# An antibody Fv against ABC-three component system middle component 7

The surface covered by this Fv ran from an exposed loop into a helix carrying both hydrophobic and acidic side chains, then across a greasy patch to an acidic hairpin. It belonged to ABC-three component system middle component 7 from Actinomycetaceae, and the sequence used may be just one domain of that protein.

Target: MIRLPNKLYTYKESTLALFPPIMEALETGSMPVLELREAVREHIPSATDFIEALSLLLALGSLNLNDDEGTVEHAR

Starting design: VH: QVQLQQSGAEVMKPGASVKISCKGTGYSLKDSSIEWVKQRPGHGLERIGEIYPNNDYANYNEKFRGKATFTADKSSKTAYMQLSSLTSEDSAVYYCARRNSKSSSEIYWGQGTSVTVSS VL: DVLMTQTPLSLPVSLGDQASISCRSSQSVSFLFTPNQLEWYLQKPGQSPKLLIYKASNRASGVPDRFSGSGSGTDFTLKISRVEAEDLGVYYCFQRSSIPPTFGGGTKLEIK

Predicted starting complex, target first:
Amino acid sequence: MIRLPNKLYTYKESTLALFPPIMEALETGSMPVLELREAVREHIPSATDFIEALSLLLALGSLNLNDDEGTVEHAR
Amino acid sequence: QVQLQQSGAEVMKPGASVKISCKGTGYSLKDSSIEWVKQRPGHGLERIGEIYPNNDYANYNEKFRGKATFTADKSSKTAYMQLSSLTSEDSAVYYCARRNSKSSSEIYWGQGTSVTVSS
Amino acid sequence: DVLMTQTPLSLPVSLGDQASISCRSSQSVSFLFTPNQLEWYLQKPGQSPKLLIYKASNRASGVPDRFSGSGSGTDFTLKISRVEAEDLGVYYCFQRSSIPPTFGGGTKLEIK
Repeated sequence: MIRLPNKLYTYKESTLALFPPIMEALETGSMPVLELREAVREHIPSATDFIEALSLLLALGSLNLNDDEGTVEHAR
Repeated sequence: QVQLQQSGAEVMKPGASVKISCKGTGYSLKDSSIEWVKQRPGHGLERIGEIYPNNDYANYNEKFRGKATFTADKSSKTAYMQLSSLTSEDSAVYYCARRNSKSSSEIYWGQGTSVTVSS
Repeated sequence: DVLMTQTPLSLPVSLGDQASISCRSSQSVSFLFTPNQLEWYLQKPGQSPKLLIYKASNRASGVPDRFSGSGSGTDFTLKISRVEAEDLGVYYCFQRSSIPPTFGGGTKLEIK
């Protein structure tokens, strides 16, 4: 479930707060999704939260996924 | 065209540290991981871990946490692995390998570095 | 950790024979957006490992078509249709679909 800031969820509890760790890990190159998950584990302990945040970044067009290799990179 | 050249064989005393280099040519660091693999005489291959030189993210198999440390120098395209507190169990051939994250079938191996720990 | 069990440990063959090597994982692991990354390597005596098969069934560049990989889930097989002298050495399976990536124990292909 995607959590947006509202009366029940602060920014720190929302899915939006999970974007910076992901975007920073990919700032200088692409990574396999599996390795990206491990690289951000300290900031995003929940695998469900990671998948939701990653899925949002892909849907927003901020990241590109290589389906064949399972890798992601900035969509620049 | 991708080539990885590892540093030469090392003979070390117990308790010492050693640093193995892995210098590459013919590839982009942007989408590279450098993997490190151990092979003791008469044993199979054992993955130590990897480093992504561009963001310095490194991961280690738990068995090697505290034993191995990875670093990289982007300007020289050289990755390093330091092994600390050497024991006879660290005597092995150590390989580096470069994998392209955009084409995972592109993996190239160094020639191996023999480390011998003896008193 | 995912344990990769290879059988047999040693496989004596005559040149021209078919050879079959099995690799079994202790669990099937999948992660969203991550394809199955099962690889086979050959290490000839005194040499570095060389990639033969990636994603369970795709031959790496320059690998002869007498090599084929198959399998899914937890059971994987490498087959060599007609063994040649250059095929002798130790074969390893390797999984990178879960953390940490792990090698199988190896299978030595040797002449009877």

All structures here were predicted, and every verdict on binding was computed from them rather than measured. Numbering is sequential along each chain, not by an antibody scheme. Binder residues are marked VH or VL, and unmarked residues belong to the target. Each round was compared with the parent sequence, meaning the best design up to then.

## CDR-L3 and CDR-H2 along the Leu34 helix

Round 1 combined VL Lys55Arg/Ile99His. The lysine had formed salt bridges with Asp68 and Glu69 and a hydrogen bond to the Asp68 backbone, while the isoleucine lay against Leu34 and Glu38. The variant was predicted to bind about as well as the parent sequence, which was kept. The histidine added a hydrogen bond to Glu35, but the arginine kept its salt bridge only with Glu69, so gain and loss may have cancelled.

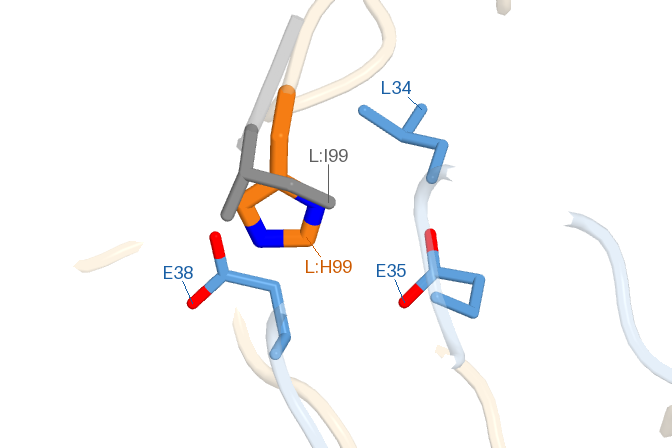
VL Ile99His beside Leu34, Glu35 and Glu38, with the old side chain gray, the new one orange and target residues blue. These views use one predicted model apiece and draw its polar contacts as dashes; the text goes by what most predictions agree on, which may be fewer bonds.

Round 2 tried VH Tyr57Asn/Ser103Asp with VL Phe33Ser. The tyrosine had covered Met31, Glu38 and Ala39, the serine grazed Glu69, and the phenylalanine sat among Val33, Leu54, Leu58 and Leu65. This design was predicted to bind far worse and was dropped. No reliable complex emerged, plausibly because aromatic bulk was removed from both chains while a negative charge arrived near Glu69.

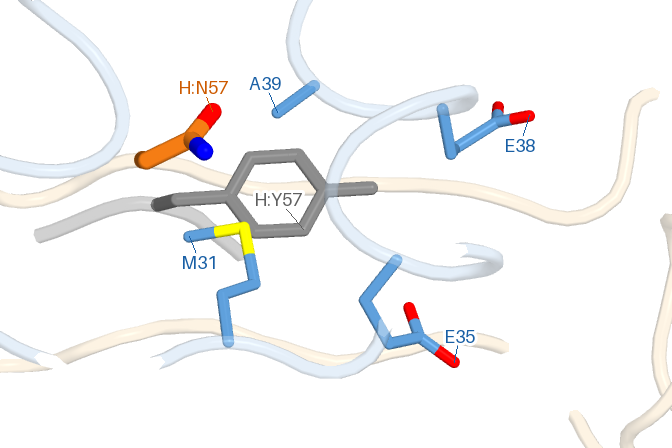
VH Tyr57Asn with Met31, Glu35, Glu38 and Ala39.

In round 3 the substitutions were VH Asn55Lys and VL Ser97Gly/Ile99Ser. The asparagine had hydrogen-bonded to the Ala25 backbone, the serine just reached Leu34, and the isoleucine touched Leu34 and Glu38. Predicted to bind far better, this became the parent sequence. The lysine kept the Ala25 bond, added one to the Gly29 backbone and lay along Met31, while the smaller VL residues kept their contacts. A long side chain ending in an amine suits exposed backbone carbonyls, though its share of the gain was not isolated.

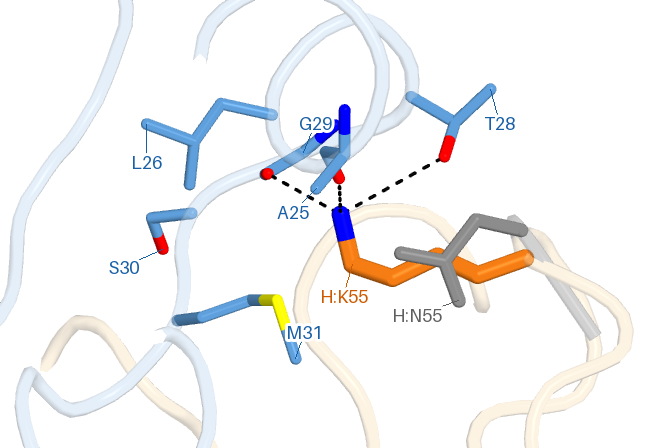
VH Asn55Lys with Ala25, Leu26 and the loop from Thr28 to Met31.

## The Ser30 loop and the aromatic contacts

Round 4 made VH Asp31Leu/Asn54Ser/Lys102Ser. These residues had respectively bonded to Ser30, bonded to the Thr28 backbone and paired with Glu73. The variant was predicted to bind far worse and was set aside. Its placement was uncertain, but leucine cannot hydrogen-bond through its side chain and serine cannot form a salt bridge, so lost polar anchoring seemed likely.

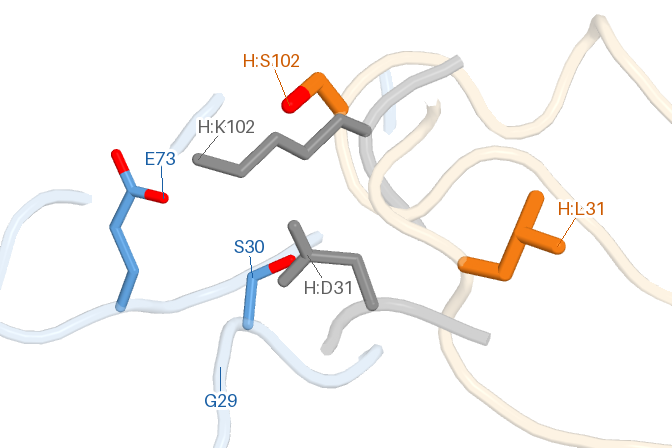
VH Asp31Leu/Lys102Ser near Gly29, Ser30 and Glu73.

VH Tyr52His/Asn59Gly and VL Phe31Leu followed in round 5. The tyrosine had rested on Met31 and Glu35, the asparagine bonded to Glu35, and the phenylalanine contacted Val33, Leu34 and Arg37. The parent sequence stayed, since this combination was predicted to bind far worse. The model gave no dependable arrangement; shrinking all three side chains may have left the helix poorly covered.

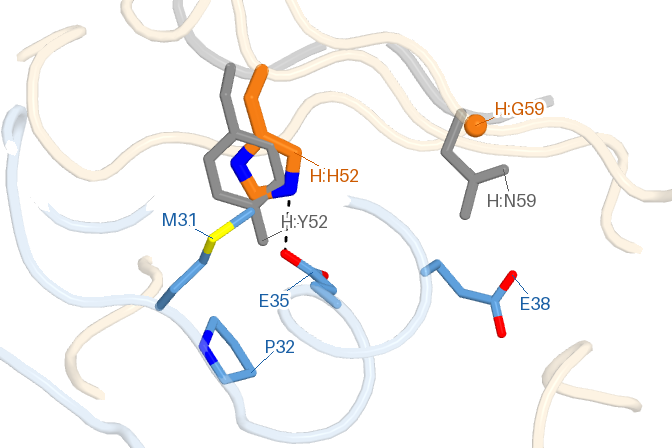
VH Tyr52His/Asn59Gly beside Met31, Pro32, Glu35 and Glu38.

Round 6 joined VH Tyr52Asn/Ser104Gly to VL Ser99Asp. The tyrosine had met Met31 and Glu35, VH Ser104 held Glu69 through backbone and side chain, and VL Ser99 touched Leu34 and Glu38. It was predicted to bind far worse and went no further. The complex was too uncertain to read, although a carboxylate beside Glu38 could well have compounded the loss of a ring and a hydroxyl.

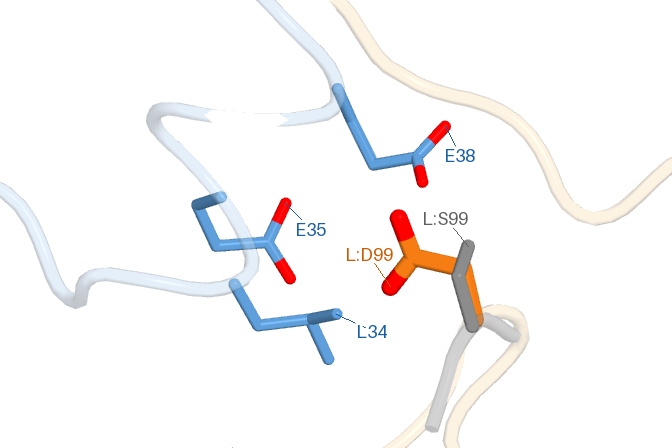
VL Ser99Asp, laid onto the earlier design's pose, with Leu34, Glu35 and Glu38.

Round 7 paired VH Asp31Leu with VL Phe31Trp, replacing the partner of Ser30 and the ring over Val33, Leu34 and Arg37. The pair was predicted to bind far worse and was discarded. With no trustworthy docking, either the missing hydrogen bonds or an oversized indole could have been responsible.

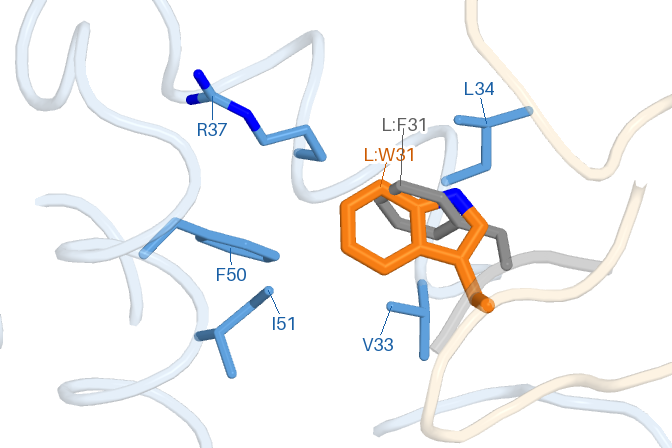
VL Phe31Trp among Val33, Leu34, Arg37, Phe50 and Ile51.

For round 8, VH Tyr57Arg accompanied VL Phe31Leu. The tyrosine had touched Met31 and Ala39 and bonded to the Ala39 backbone, and the phenylalanine still faced Val33, Leu34 and Arg37. The result, predicted to bind far worse, left the parent sequence unchanged. No clear binding mode appeared, suggesting that a positive charge near the helix's glutamates could not make up for the lost rings.

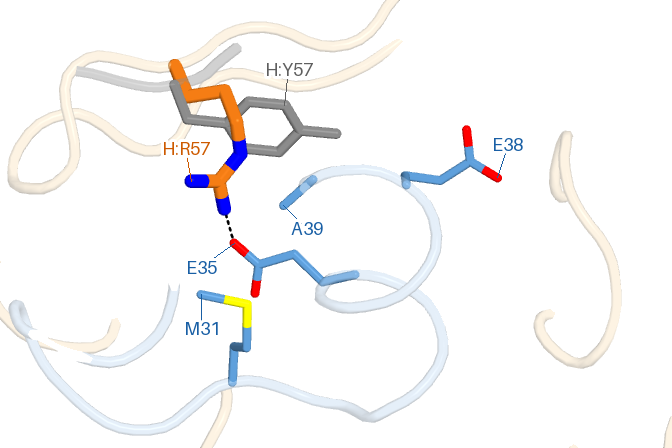
VH Tyr57Arg with Met31, Glu35, Glu38 and Ala39.

## CDR-L1 and the flank of Met31

Round 9 introduced VL Leu32Thr/Thr34Met. The leucine had contacted Val33, Phe50 and Ile51, and the threonine Val33 and Gly70. This variant was predicted to bind better and took over as the parent sequence. VL Thr32 retained only Ile51, but VL Met34 spread across Pro32, Val33, Leu34 and Gly70. The flexible methionine probably filled this nonpolar stretch more fully, though neither substitution was tested alone.

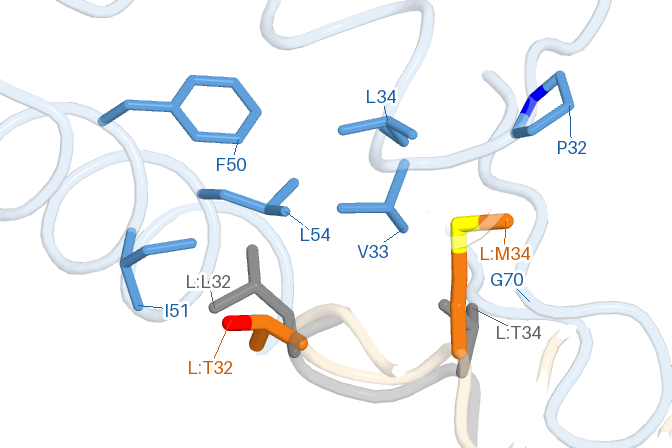
VL Leu32Thr/Thr34Met with Pro32, Val33, Leu34, Phe50, Ile51, Leu54 and Gly70.

Round 10 brought VH Tyr57Leu/Ser104Arg and VL Gly97Trp. The tyrosine had engaged Met31 and Ala39, the serine bonded to Glu69, and the glycine lay at the edge of Leu34. Predicted to bind far worse, the design was not retained. It could not be placed reliably, perhaps because large side chains had been put where small ones fitted.

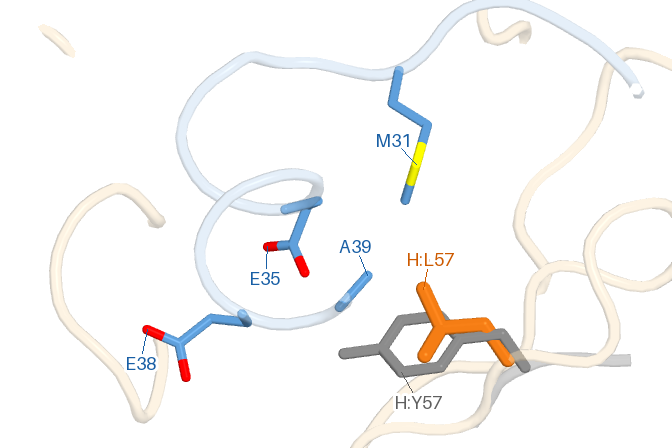
VH Tyr57Leu, laid onto the earlier design's pose, near Met31, Glu35, Glu38 and Ala39.

Round 11 comprised VH Asp31Asn/Ser104Arg and VL Gly97Ala, at positions that had bonded to Ser30, bonded to Glu69 and brushed Leu34. This too was predicted to bind far worse and was dropped. The asparagine preserved the Ser30 bonds and the alanine still skimmed Leu34. The arginine kept the backbone bond to Glu69 but lost the side-chain bond without gaining a salt bridge. That may have contributed, but the contacts did not explain so large a fall.

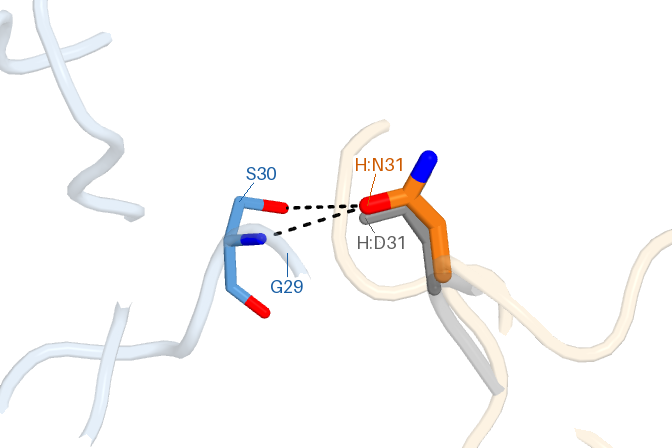
VH Asp31Asn beside Gly29 and Ser30.

In round 12, VH Tyr57Ala came with VL Phe33Tyr/Ser99Asp. The old residues had respectively met Met31 and Ala39, the patch of Val33, Leu54, Leu58 and Leu65, and Glu38. The variant was predicted to bind far worse, so the parent sequence stood. No convincing complex formed; a buried hydroxyl, repulsion from Glu38 and the missing VH ring were all possible causes.

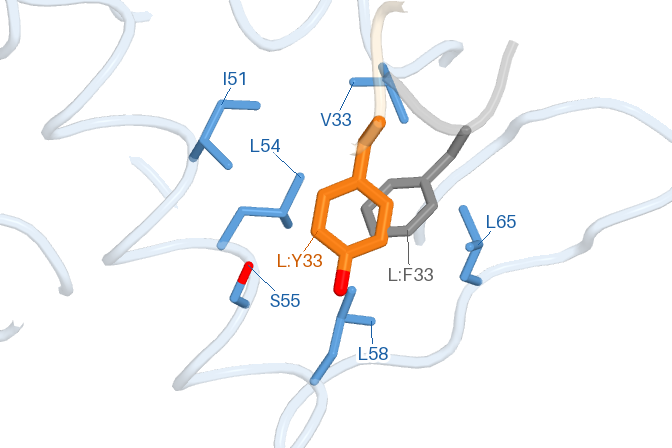
VL Phe33Tyr among Val33, Ile51, Leu54, Ser55, Leu58 and Leu65.

Round 13 combined VH Tyr57Trp/Ser101Val with VL Phe31Tyr. The tyrosine had engaged Met31 and Ala39, the serine hydrogen-bonded to Ser30, and the phenylalanine touched Val33, Leu34, Arg37 and Ile51. The design was predicted to bind better and was carried forward. The tryptophan spanned Met31, Glu35, Glu38 and Ala39, the valine lay against Ser30, Met31 and Pro32, and the new tyrosine kept its predecessor's partners except Ile51. Broader nonpolar contact around Met31 apparently outweighed the hydrogen bonds given up, with individual contributions unresolved.

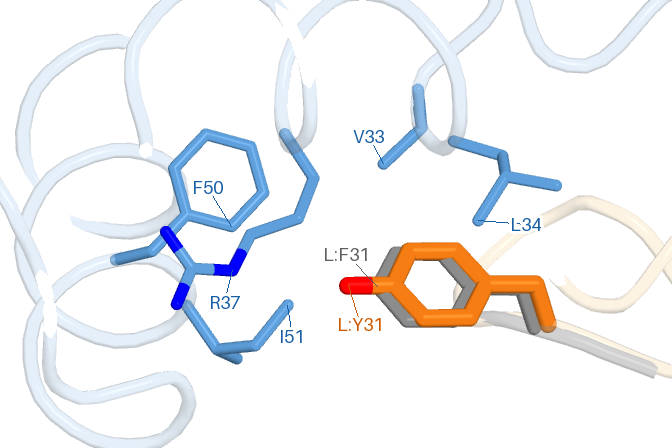
VL Phe31Tyr with Val33, Leu34, Arg37, Phe50 and Ile51.

## Glu73 and the edges of the hydrophobic surface

Round 14 tried VH Lys102Arg and VL Lys55Phe/Arg96Ile. VH Lys102 had leaned on Ser30 and paired with Glu73, VL Lys55 bonded to the Asp68 backbone, and VL Arg96 lightly contacted Pro32 and Leu34. It was predicted to bind far worse and was rejected. The pose was unresolved, but removing positive charges from VL may have suited this acidic target poorly.

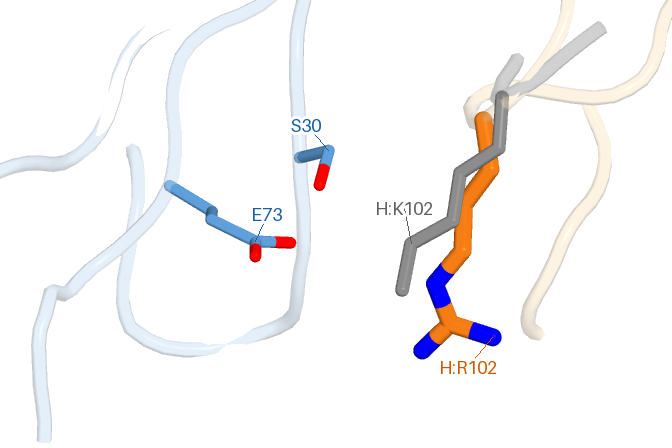
VH Lys102Arg, laid onto the earlier design's pose, with Ser30 and Glu73.

VH Lys102Gly and VL Met34Leu made up round 15, replacing the Glu73 partner and the side chain spanning Pro32, Val33, Leu34 and Gly70. The parent sequence survived, as the variant was predicted to bind far worse. The model offered no firm placement. Glycine necessarily removed the salt bridge, and branched leucine may have fitted less readily than methionine.

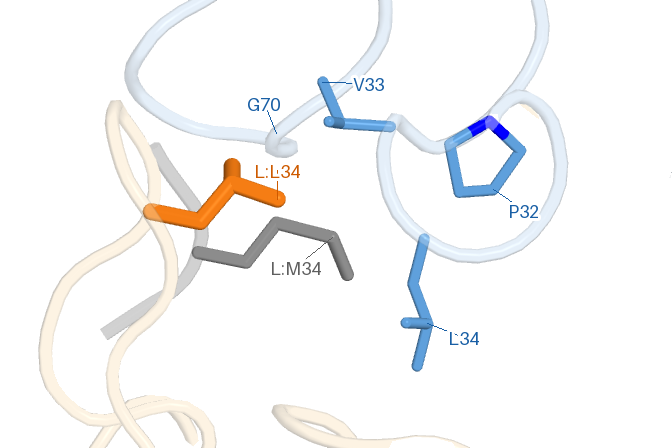
VL Met34Leu beside Pro32, Val33, Leu34 and Gly70.

Round 16 made VH Tyr52Thr and VL Tyr31Arg/Phe33Ile. The VH ring had covered Met31 and Glu35, VL Tyr31 covered Val33, Leu34 and Arg37, and VL Phe33 reached Val33, Leu58 and Leu65. This set was predicted to bind far worse and was abandoned. No stable picture emerged, consistent with losing aromatic surface and placing a positive charge near Arg37.

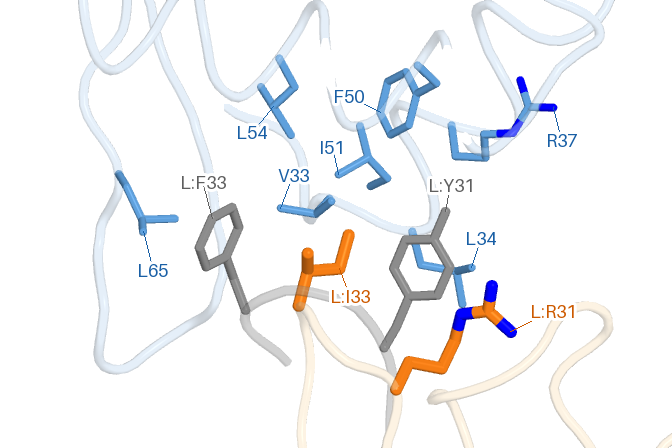
VL Tyr31Arg/Phe33Ile, laid onto the earlier design's pose, with Val33, Leu34, Arg37, Phe50, Ile51, Leu54 and Leu65.

Round 17 tested VH Glu50Ala/Asn54Tyr/Lys102Asn. The glutamate had sat near the like-charged Glu35, the asparagine bonded to the Thr28 backbone, and the lysine engaged Ser30 and Glu73. The variant was predicted to bind worse and was not adopted. The Fv shifted: VH Asn102 bonded to Thr28 and the Ser30 backbone, VH Ala50 and VH Tyr54 made no lasting contact, and VH Tyr52 slid to Glu38 and Ala39. Any relief of repulsion seemingly failed to repay the lost anchors.

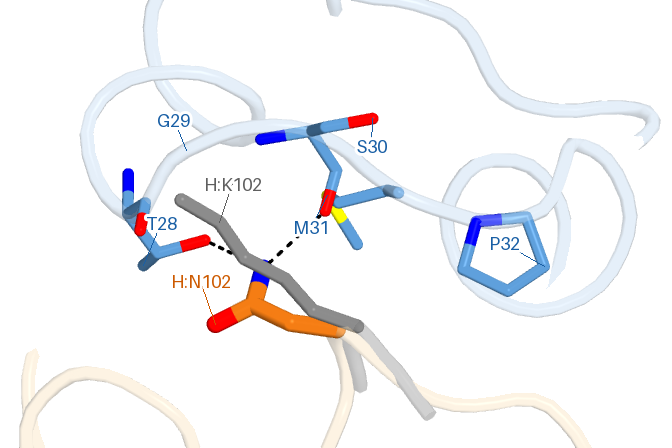
VH Lys102Asn with the loop from Thr28 to Pro32, the old binder laid onto the new pose.

In round 18, VL Gly97Met/Ser99Tyr replaced the small residues that grazed Leu34 and touched Glu38. The design was predicted to bind far worse and was dropped. The tyrosine contacted Leu34 and Glu38 and the methionine hardly reached Leu34, while VL Tyr31 lost Leu34 and VL Met34 lost Pro32. Added bulk in CDR-L3 may have displaced CDR-L1.

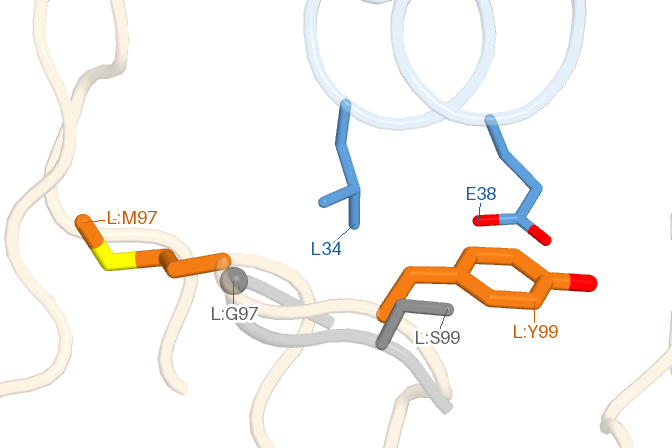
VL Gly97Met/Ser99Tyr beside Leu34 and Glu38.

## The interface as a whole

The best design came from round 13. It carried VH Asn55Lys/Tyr57Trp/Ser101Val and VL Phe31Tyr/Leu32Thr/Thr34Met/Ser97Gly/Ile99Ser, and was predicted to bind far better than the start, with a confidently modelled interface.

Final design: VH: QVQLQQSGAEVMKPGASVKISCKGTGYSLKDSSIEWVKQRPGHGLERIGEIYPNKDWANYNEKFRGKATFTADKSSKTAYMQLSSLTSEDSAVYYCARRNVKSSSEIYWGQGTSVTVSS VL: DVLMTQTPLSLPVSLGDQASISCRSSQSVSYTFMPNQLEWYLQKPGQSPKLLIYKASNRASGVPDRFSGSGSGTDFTLKISRVEAEDLGVYYCFQRGSSPPTFGGGTKLEIK

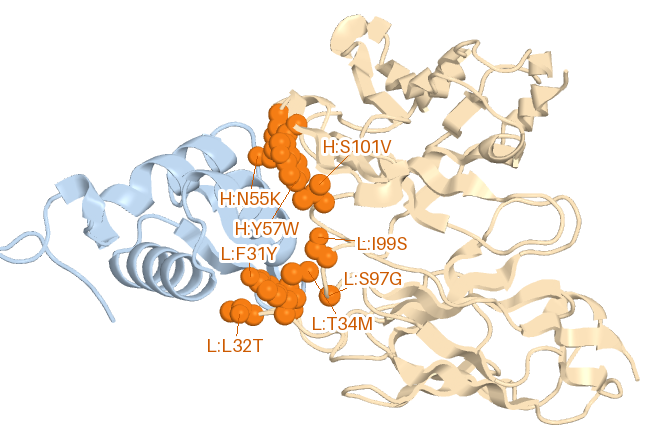
The final complex, target pale blue and binder pale orange, with side chains that differ from the start as orange spheres.

Because substitutions always came in groups, the preferences at single positions remained inferences. The predictions favored broad nonpolar coverage from Met31 to Ala39: aromatic rings at VH 52, VH 57 and VL 31, valine at VH 101 and methionine at VL 34. Phenylalanine at VL 33 suited the patch around Leu58 and Leu65. At the rim, they favored lysine at VH 55 for the loop backbone, asparagine at VH 54 for Thr28, lysine at VH 102 for Glu73, serine at VH 104 for Glu69 and lysine at VL 55 near Asp68, with small residues at VL 97 and VL 99. They disfavored combinations that stripped out the rings, removed the polar anchors, crowded CDR-L3 or added negative charge beside Glu38 or Glu69.